# Side-chain edits in a minibinder against PqqD

How does a helical binder grip exposed β-strands where valines and aromatic rings lie beside an asparagine and an arginine? Covering nonpolar groups is favorable, but polar groups that lose their water need new partners. This is the problem posed by coenzyme PQQ synthesis protein D (PqqD) from Micromonospora.

Target sequence: MLSVNPEVVWVDNDDEVRIYHPGTGEFQTLNATAARIWRKLANGAQIDDVVRDLATEFDAQDEHDRRQIDRDVREFVSELGQLGMLGPSRTAEAGR

Starting 81-residue minibinder: MKKKVKLGDNLTKRETIKLILEAYLNGKEAVVIDYETGEIVGHVDGTEEGMENALYYVATEVKAPDDEPLPDDIQIYEVVQ

Here is the predicted structure of the unmutated complex.
Amino acid sequence: MLSVNPEVVWVDNDDEVRIYHPGTGEFQTLNATAARIWRKLANGAQIDDVVRDLATEFDAQDEHDRRQIDRDVREFVSELGQLGMLGPSRTAEAGR
Amino acid sequence: MKKKVKLGDNLTKRETIKLILEAYLNGKEAVVIDYETGEIVGHVDGTEEGMENALYYVATEVKAPDDEPLPDDIQIYEVVQ
């Protein structure tokens, strides 16, 4: 499971999110759609839940639109992971 | 006419970084002052470079863990018109 890296600092302004990683010096400014994904992940949403929620919000009725949302979400998540802004969940109790 | 408004007391490094990011994102001017030297060590001036330099200073030059208060000499202010 992915979650927000607790080391990063982020702020929220209505439509945008700004993220800073003090360990790497990486910045990211997220537009309105990307910011919605980020907020859901920061609140503990799973990727599949994020995709489902976005499909509902965009009224995506057919499978092609839903798959596009899935690809876009996963590509975005991968990019943030490469920047160190997302990482594996810290829920170690579940694995013990 | 310019005034400075202190953004908090006993701020941690993380809180100060958050305030710098907030000032930049909201188009507000802010300064980080080191009262031991009297110098402005960070200036959020509306440019990305200004914000980055302020973040760099707080993140790397201030010797404190992220969740401990900064030295009392380090203060952050919003500059208001």

All structures are computed, and each binding change reflects a model's assessment of the predicted interface, not a measurement. Each design is made from the baseline, the best sequence so far, and compared with it. Edits are always in the binder, and PqqD's residues are labelled as the target's.

## 1. K18L/L25Y

Q: In helix 1, Lys18 lies against target Val9 and Val11, and Leu25 against target Asn13. What do leucine and tyrosine do here?

A: Predicted binding is reduced, and the start remains the baseline. The model cannot place the binder reliably. Tyrosine may crowd the strands, but either edit could be responsible.

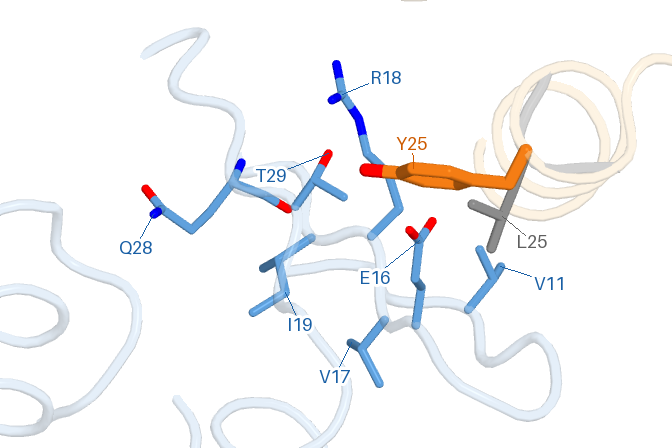
L25Y laid onto the baseline pose near target Val11, Arg18 and Ile19, with the old side chain gray, the new one orange and target residues blue. In every panel, a dashed line is a polar contact in that particular model; the description keeps to bonds found in a majority of the models.

## 2. E52A/L55A

Q: In helix 2, Glu52 rests on target Phe27 and Leu55 on target Tyr20. What if both become alanine?

A: The design scores below the baseline, with no dependable pose. Shortening both side chains probably leaves the two rings less well covered.

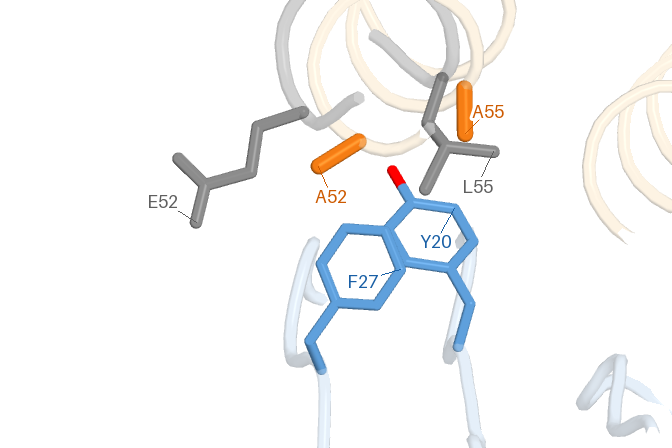
E52A/L55A beside target Tyr20 and Phe27.

## 3. M51L/N53E

Q: Also in helix 2, Met51 touches target Phe27, while Asn53 has no steady target contact. How do leucine and glutamate compare?

A: Predicted binding is essentially unchanged, and the edits are not kept. Leu51 only grazes target Arg18, and binder Glu48 loses its salt bridge to that arginine. Neither the bridge nor methionine's contact appears essential.

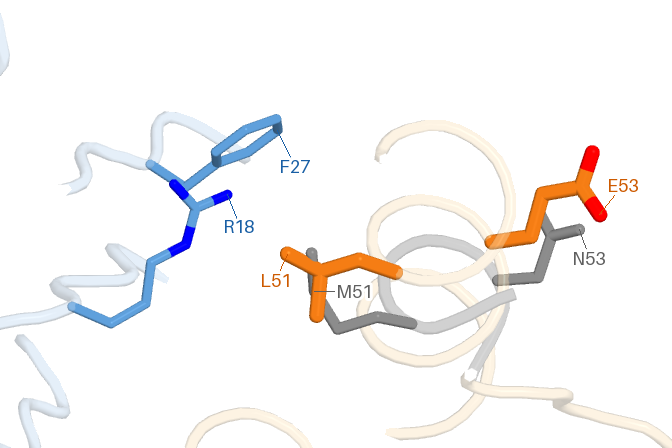
M51L/N53E with target Arg18 and Phe27.

## 4. R14Y/L55W

Q: Arg14 in helix 1 hydrogen-bonds to the backbone of target Pro6, Glu7 and Val8 and touches target Val9. Leu55 meets target Tyr20. What happens with aromatics at both positions?

A: The pair is predicted to be harmful, and the binder's placement is uncertain. Tyrosine cannot match arginine's several hydrogen-bond donors, and tryptophan may be too large; either could explain the loss.

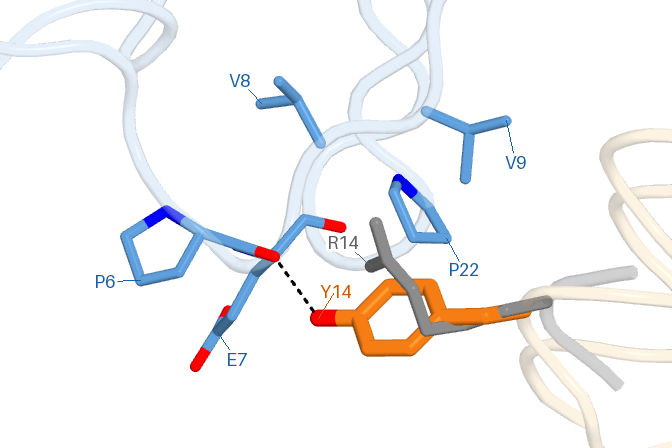
R14Y near target Pro6, Glu7, Val8 and Val9.

## 5. L25S

Q: Leu25 sits against target Asn13. What is the effect of a small, polar serine?

A: Predicted affinity increases greatly, making this the new baseline. Ser25 still touches target Asn13 and adds a hydrogen bond to target Arg18. Binder Leu21 now reaches target Phe27, while binder Glu48 loses its salt bridge. A small hydroxyl side chain probably suits this polar patch better than leucine does, and may let the helix settle closer.

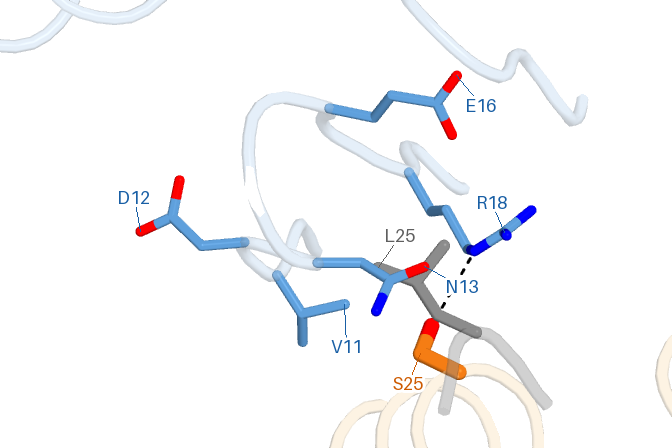
L25S among target Val11, Asn13 and Arg18.

## 6. L21M

Q: Leu21 in helix 1 nestles among target Val9, Val11, Tyr20 and Phe27. How does methionine fare?

A: It gives a poorer predicted binder, so leucine stays. Met21 keeps the valine and tyrosine contacts and reaches target Arg18 and Ile19, but loses target Phe27. Both side chains are nonpolar, which suggests that leucine's branched shape matters.

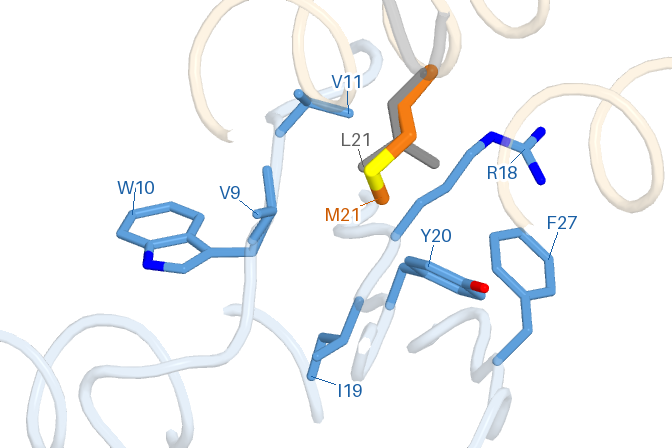
L21M with target Val9, Val11, Arg18, Ile19, Tyr20 and Phe27.

## 7. E52L/Y56R

Q: In this baseline's helix 2, Glu52 only brushes target Phe27, as Tyr56 does target Tyr20. What follows from leucine and arginine?

A: Predicted binding is much improved, and both edits enter the baseline. Leu52 packs against target Phe27, Arg56 remains marginal, and binder Ser25 gains packing with target Arg18. Nonpolar cover for the phenyl ring is the likeliest cause, though the two edits are not tested separately.

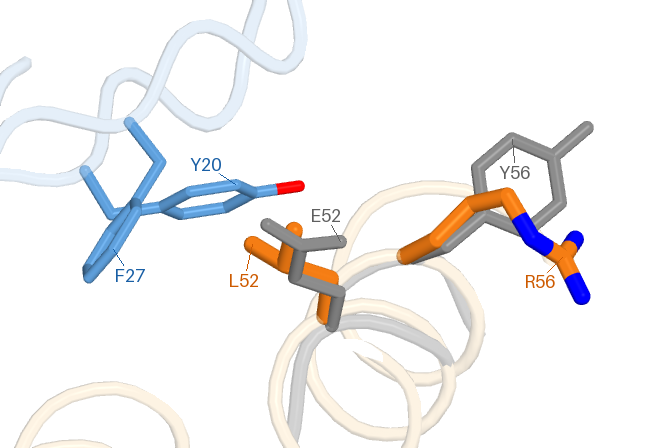
E52L/Y56R beside target Tyr20 and Phe27.

## 8. L52F/L55F

Q: Leu52 covers target Phe27, and Leu55 covers target Tyr20. What if each ring faces a phenylalanine?

A: The design scores far below the baseline and yields no trustworthy pose. Aromatic rings can pair well, but two larger, rigid side chains may hold helix 2 away from the strands.

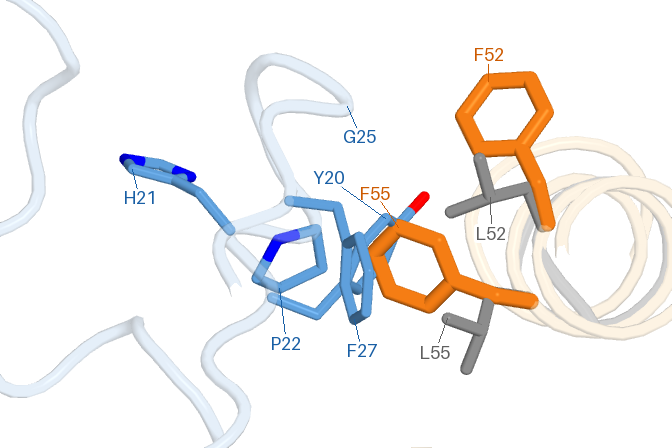
L52F/L55F laid onto the baseline pose near target Tyr20, Pro22 and Phe27.

## 9. I17L/L55A

Q: Ile17 in helix 1 touches target Val9, and Leu55 touches target Tyr20. What do leucine and alanine change?

A: The pair is predicted to be harmless, but the baseline stands. Leu17 contacts target Val9 and Pro22, and Ala55 still meets target Tyr20. Binder Leu52 now reaches that tyrosine too, while binder Leu21 loses target Phe27. Leu52 may compensate for the shorter side chain, as Ala52 in design 2 presumably cannot.

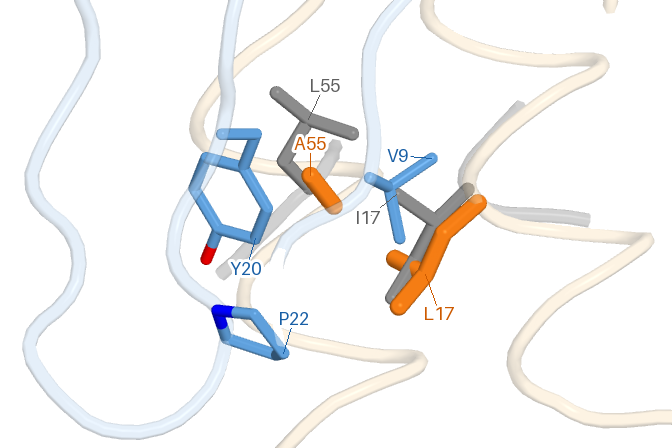
I17L/L55A with target Val9, Tyr20 and Pro22.

## 10. L21F/S25K

Q: Leu21 contacts target Val9, Val11, Tyr20 and Phe27. Ser25 hydrogen-bonds to target Arg18 and makes a backbone hydrogen bond with target Asn13. How do phenylalanine and lysine perform?

A: Predicted affinity decreases sharply, and the model finds no convincing placement. Phenylalanine may overfill its space, while lysine would bring positive charge close to target Arg18.

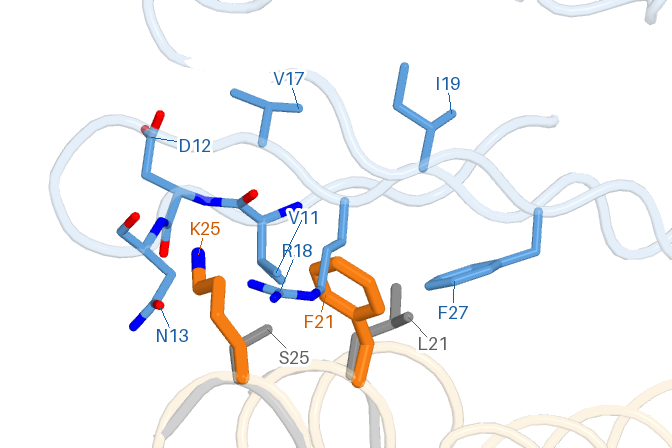
L21F/S25K laid onto the baseline pose near target Val11, Asn13, Arg18 and Phe27.

## 11. E22R/L55R

Q: Glu22 in helix 1 leans on target Val11, and Leu55 on target Tyr20. What if both become arginine?

A: This is a far poorer predicted binder, with no reliable contacts to inspect. Burying a long, charged side chain at position 55 is a plausible cause, though this pair alone cannot show it.

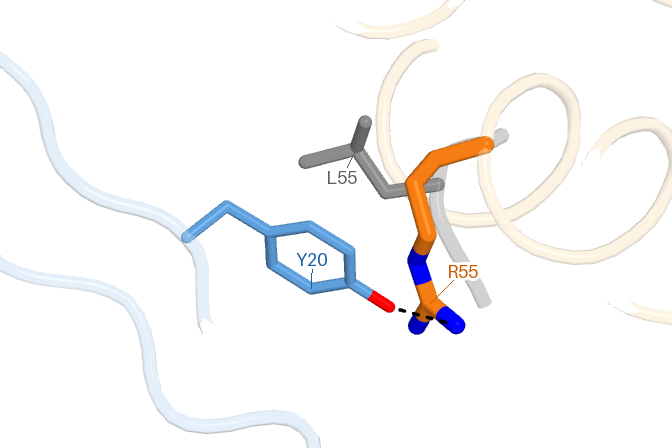
L55R beside target Tyr20.

## 12. L21A/E22N

Q: Leu21 spans the target's valines and aromatic rings, while Glu22 touches target Val11. What is the result with alanine and asparagine?

A: Predicted binding is greatly reduced, and the pose is unresolved. Alanine probably leaves a cavity in the middle of the interface, although asparagine may contribute to the loss.

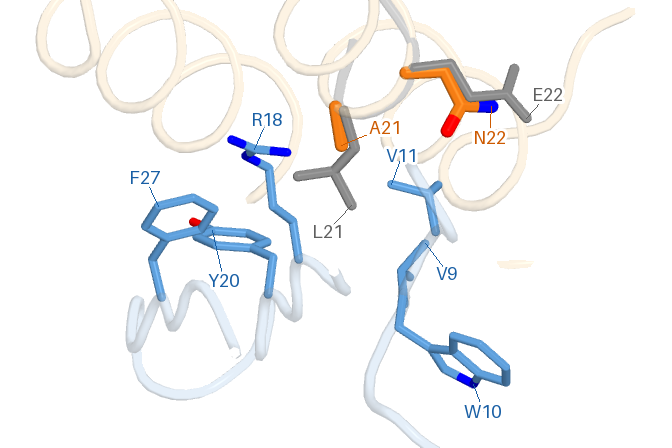
L21A/E22N laid onto the baseline pose near target Val9, Val11, Tyr20 and Phe27.

## 13. K18L/L52F

Q: Lys18 lies across target Val9 and Val11, and Leu52 meets target Phe27. How does the design fare with leucine and phenylalanine?

A: It scores far below the baseline and cannot be placed with confidence. Each edit also appears in an earlier harmful pair, so both are suspect. Shape may matter more here than added nonpolar surface.

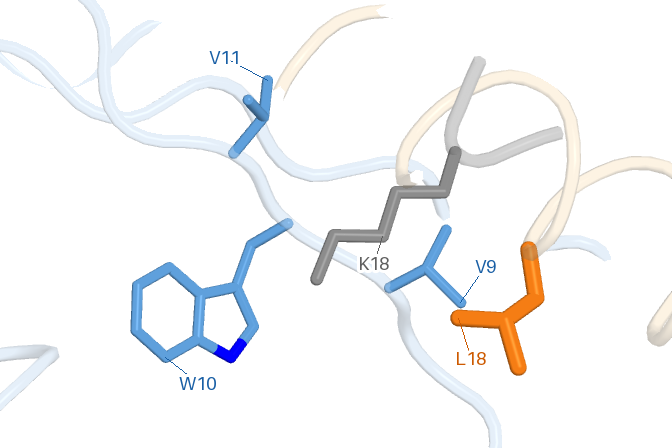
K18L near target Val9, Trp10 and Val11.

## 14. E22R/L52K

Q: Glu22 contacts target Val11, and Leu52 contacts target Phe27. What do two positive side chains do?

A: Predicted binding is about unchanged, and the baseline is retained. Arg22 and Lys52 keep those contacts, though binder Ser25 loses its packing against target Arg18. Lysine's hydrocarbon stem may stand in for leucine. The tolerance of E22R also points to L55R as the likelier problem in design 11.

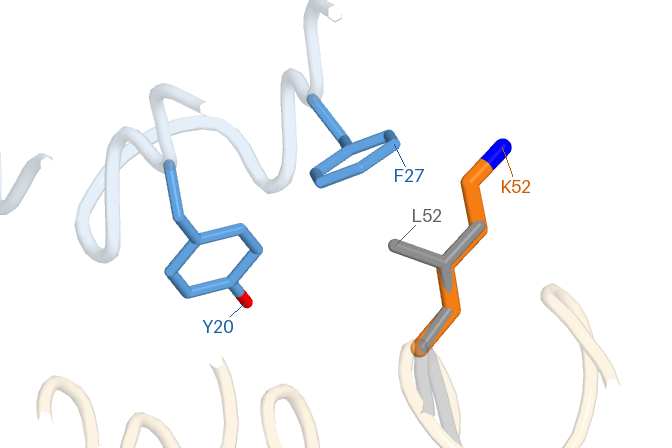
L52K beside target Tyr20 and Phe27.

## 15. I17Y/Y24D

Q: In helix 1, Ile17 touches target Val9, and Tyr24 lies against target Arg18. What happens with tyrosine and aspartate?

A: The pair is predicted to be very harmful, and no clear pose emerges. Aspartate could attract the arginine, but may be too short to replace the ring's packing. Tyr17 could also crowd its neighbors.

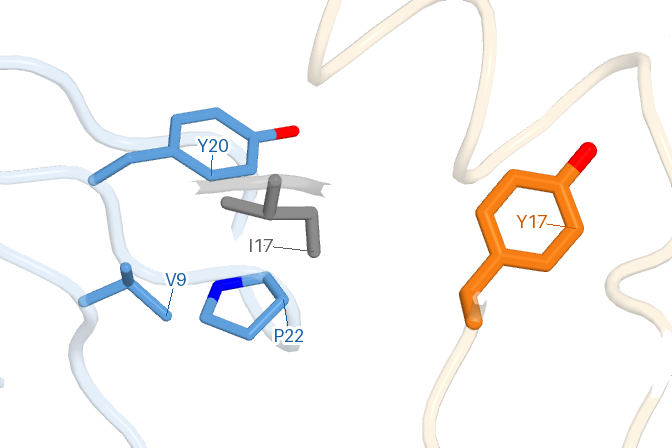
I17Y laid onto the baseline pose near target Val9, Tyr20 and Pro22.

## 16. R14I/L55V

Q: Arg14 hydrogen-bonds to the target's Pro6–Val8 loop, and Leu55 rests on target Tyr20. How do isoleucine and valine compare?

A: Predicted affinity decreases steeply, leaving the placement in doubt. Isoleucine's side chain cannot donate hydrogen bonds, and both replacements are β-branched, which may make the helices less stable.

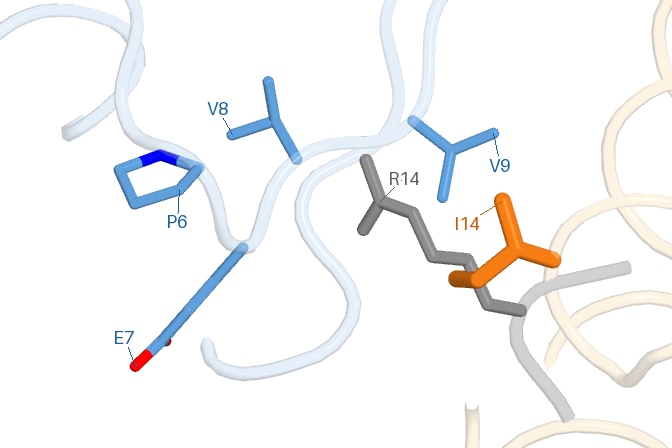
R14I near target Pro6, Glu7, Val8 and Val9.

## 17. K18Y/D66L

Q: Lys18 covers target Val9 and Val11, while Asp66, in a binder loop, makes no steady target contact. What do tyrosine and leucine do?

A: The pair is predicted to be helpful and becomes the baseline. Tyr18 keeps both valine contacts, and Leu66 packs against target Glu7. Binder Arg14 loses its hydrogen bonds to target Glu7 and Val8. The ring may cover the valines better, or removing aspartate may ease repulsion from target Glu7; the contributions cannot be separated.

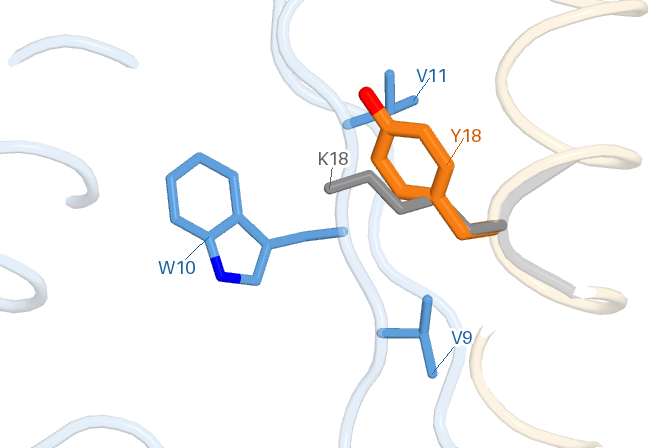
K18Y near target Val9, Trp10 and Val11.

## 18. N26Q

Q: Asn26 in helix 1 hydrogen-bonds to target Asn13. What if its side chain grows by one carbon?

A: Predicted binding is effectively unchanged, and asparagine stays. Gln26 has no steady target contact, suggesting that this hydrogen bond adds little, perhaps because water can replace it.

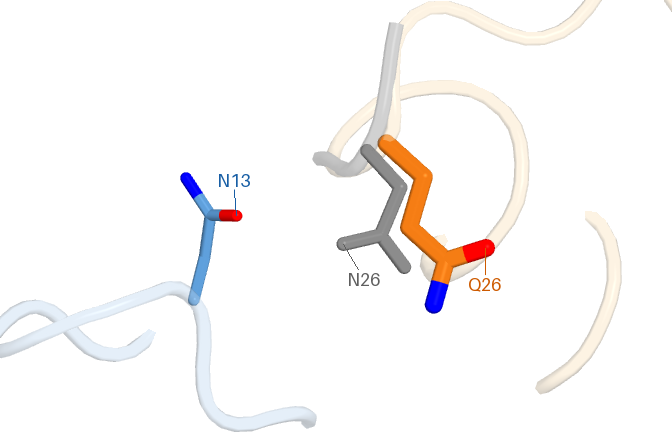
N26Q beside target Asn13.

## What the predictions favor

Design 17 is the best overall. It carries K18Y/L25S/E52L/Y56R/D66L, has a confidently modelled interface and is a far better predicted binder than the start.

Final sequence: MKKKVKLGDNLTKRETIYLILEAYSNGKEAVVIDYETGEIVGHVDGTEEGMLNALRYVATEVKAPLDEPLPDDIQIYEVVQ

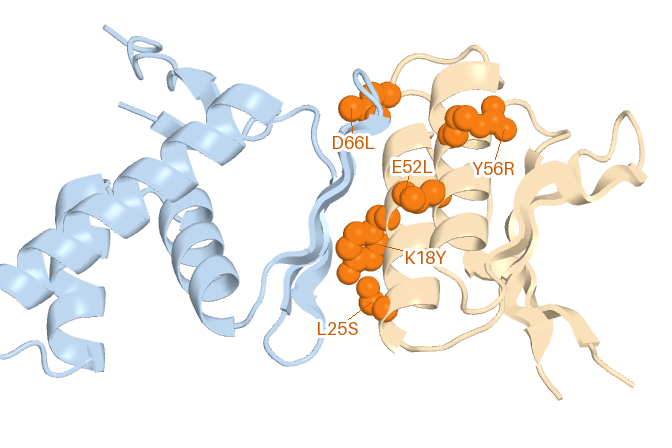
The final complex, with the target pale blue, the binder pale orange and side chains that differ from the start as orange spheres.

On helix 1, the predictions favor leucine at position 21, fitted among target Val9, Val11, Tyr20 and Phe27, and a small, polar serine at 25, facing target Asn13 and Arg18. Single edits support both choices. Paired edits suggest keeping arginine at 14 for the target's loop backbone, isoleucine or leucine at 17 for target Val9, and tyrosine at 24 for target Arg18. Tyr18 over the target's valines is favored together with loop residue Leu66 beside target Glu7.

On helix 2, the predictions favor moderate aliphatic side chains over the target's rings: Leu52 on target Phe27, and Leu55 and Ala59 on target Tyr20. Lysine at 52 and alanine at 55 are each tolerated in one pairing, and binder positions 22, 26 and 51 also allow some change.

The predictions disfavor replacing Leu21, even with methionine. On the less certain evidence of pairs, they also disfavor losing Arg14, leucine at 18, large side chains at 25, aromatics at 52 or 55, and arginine at 55.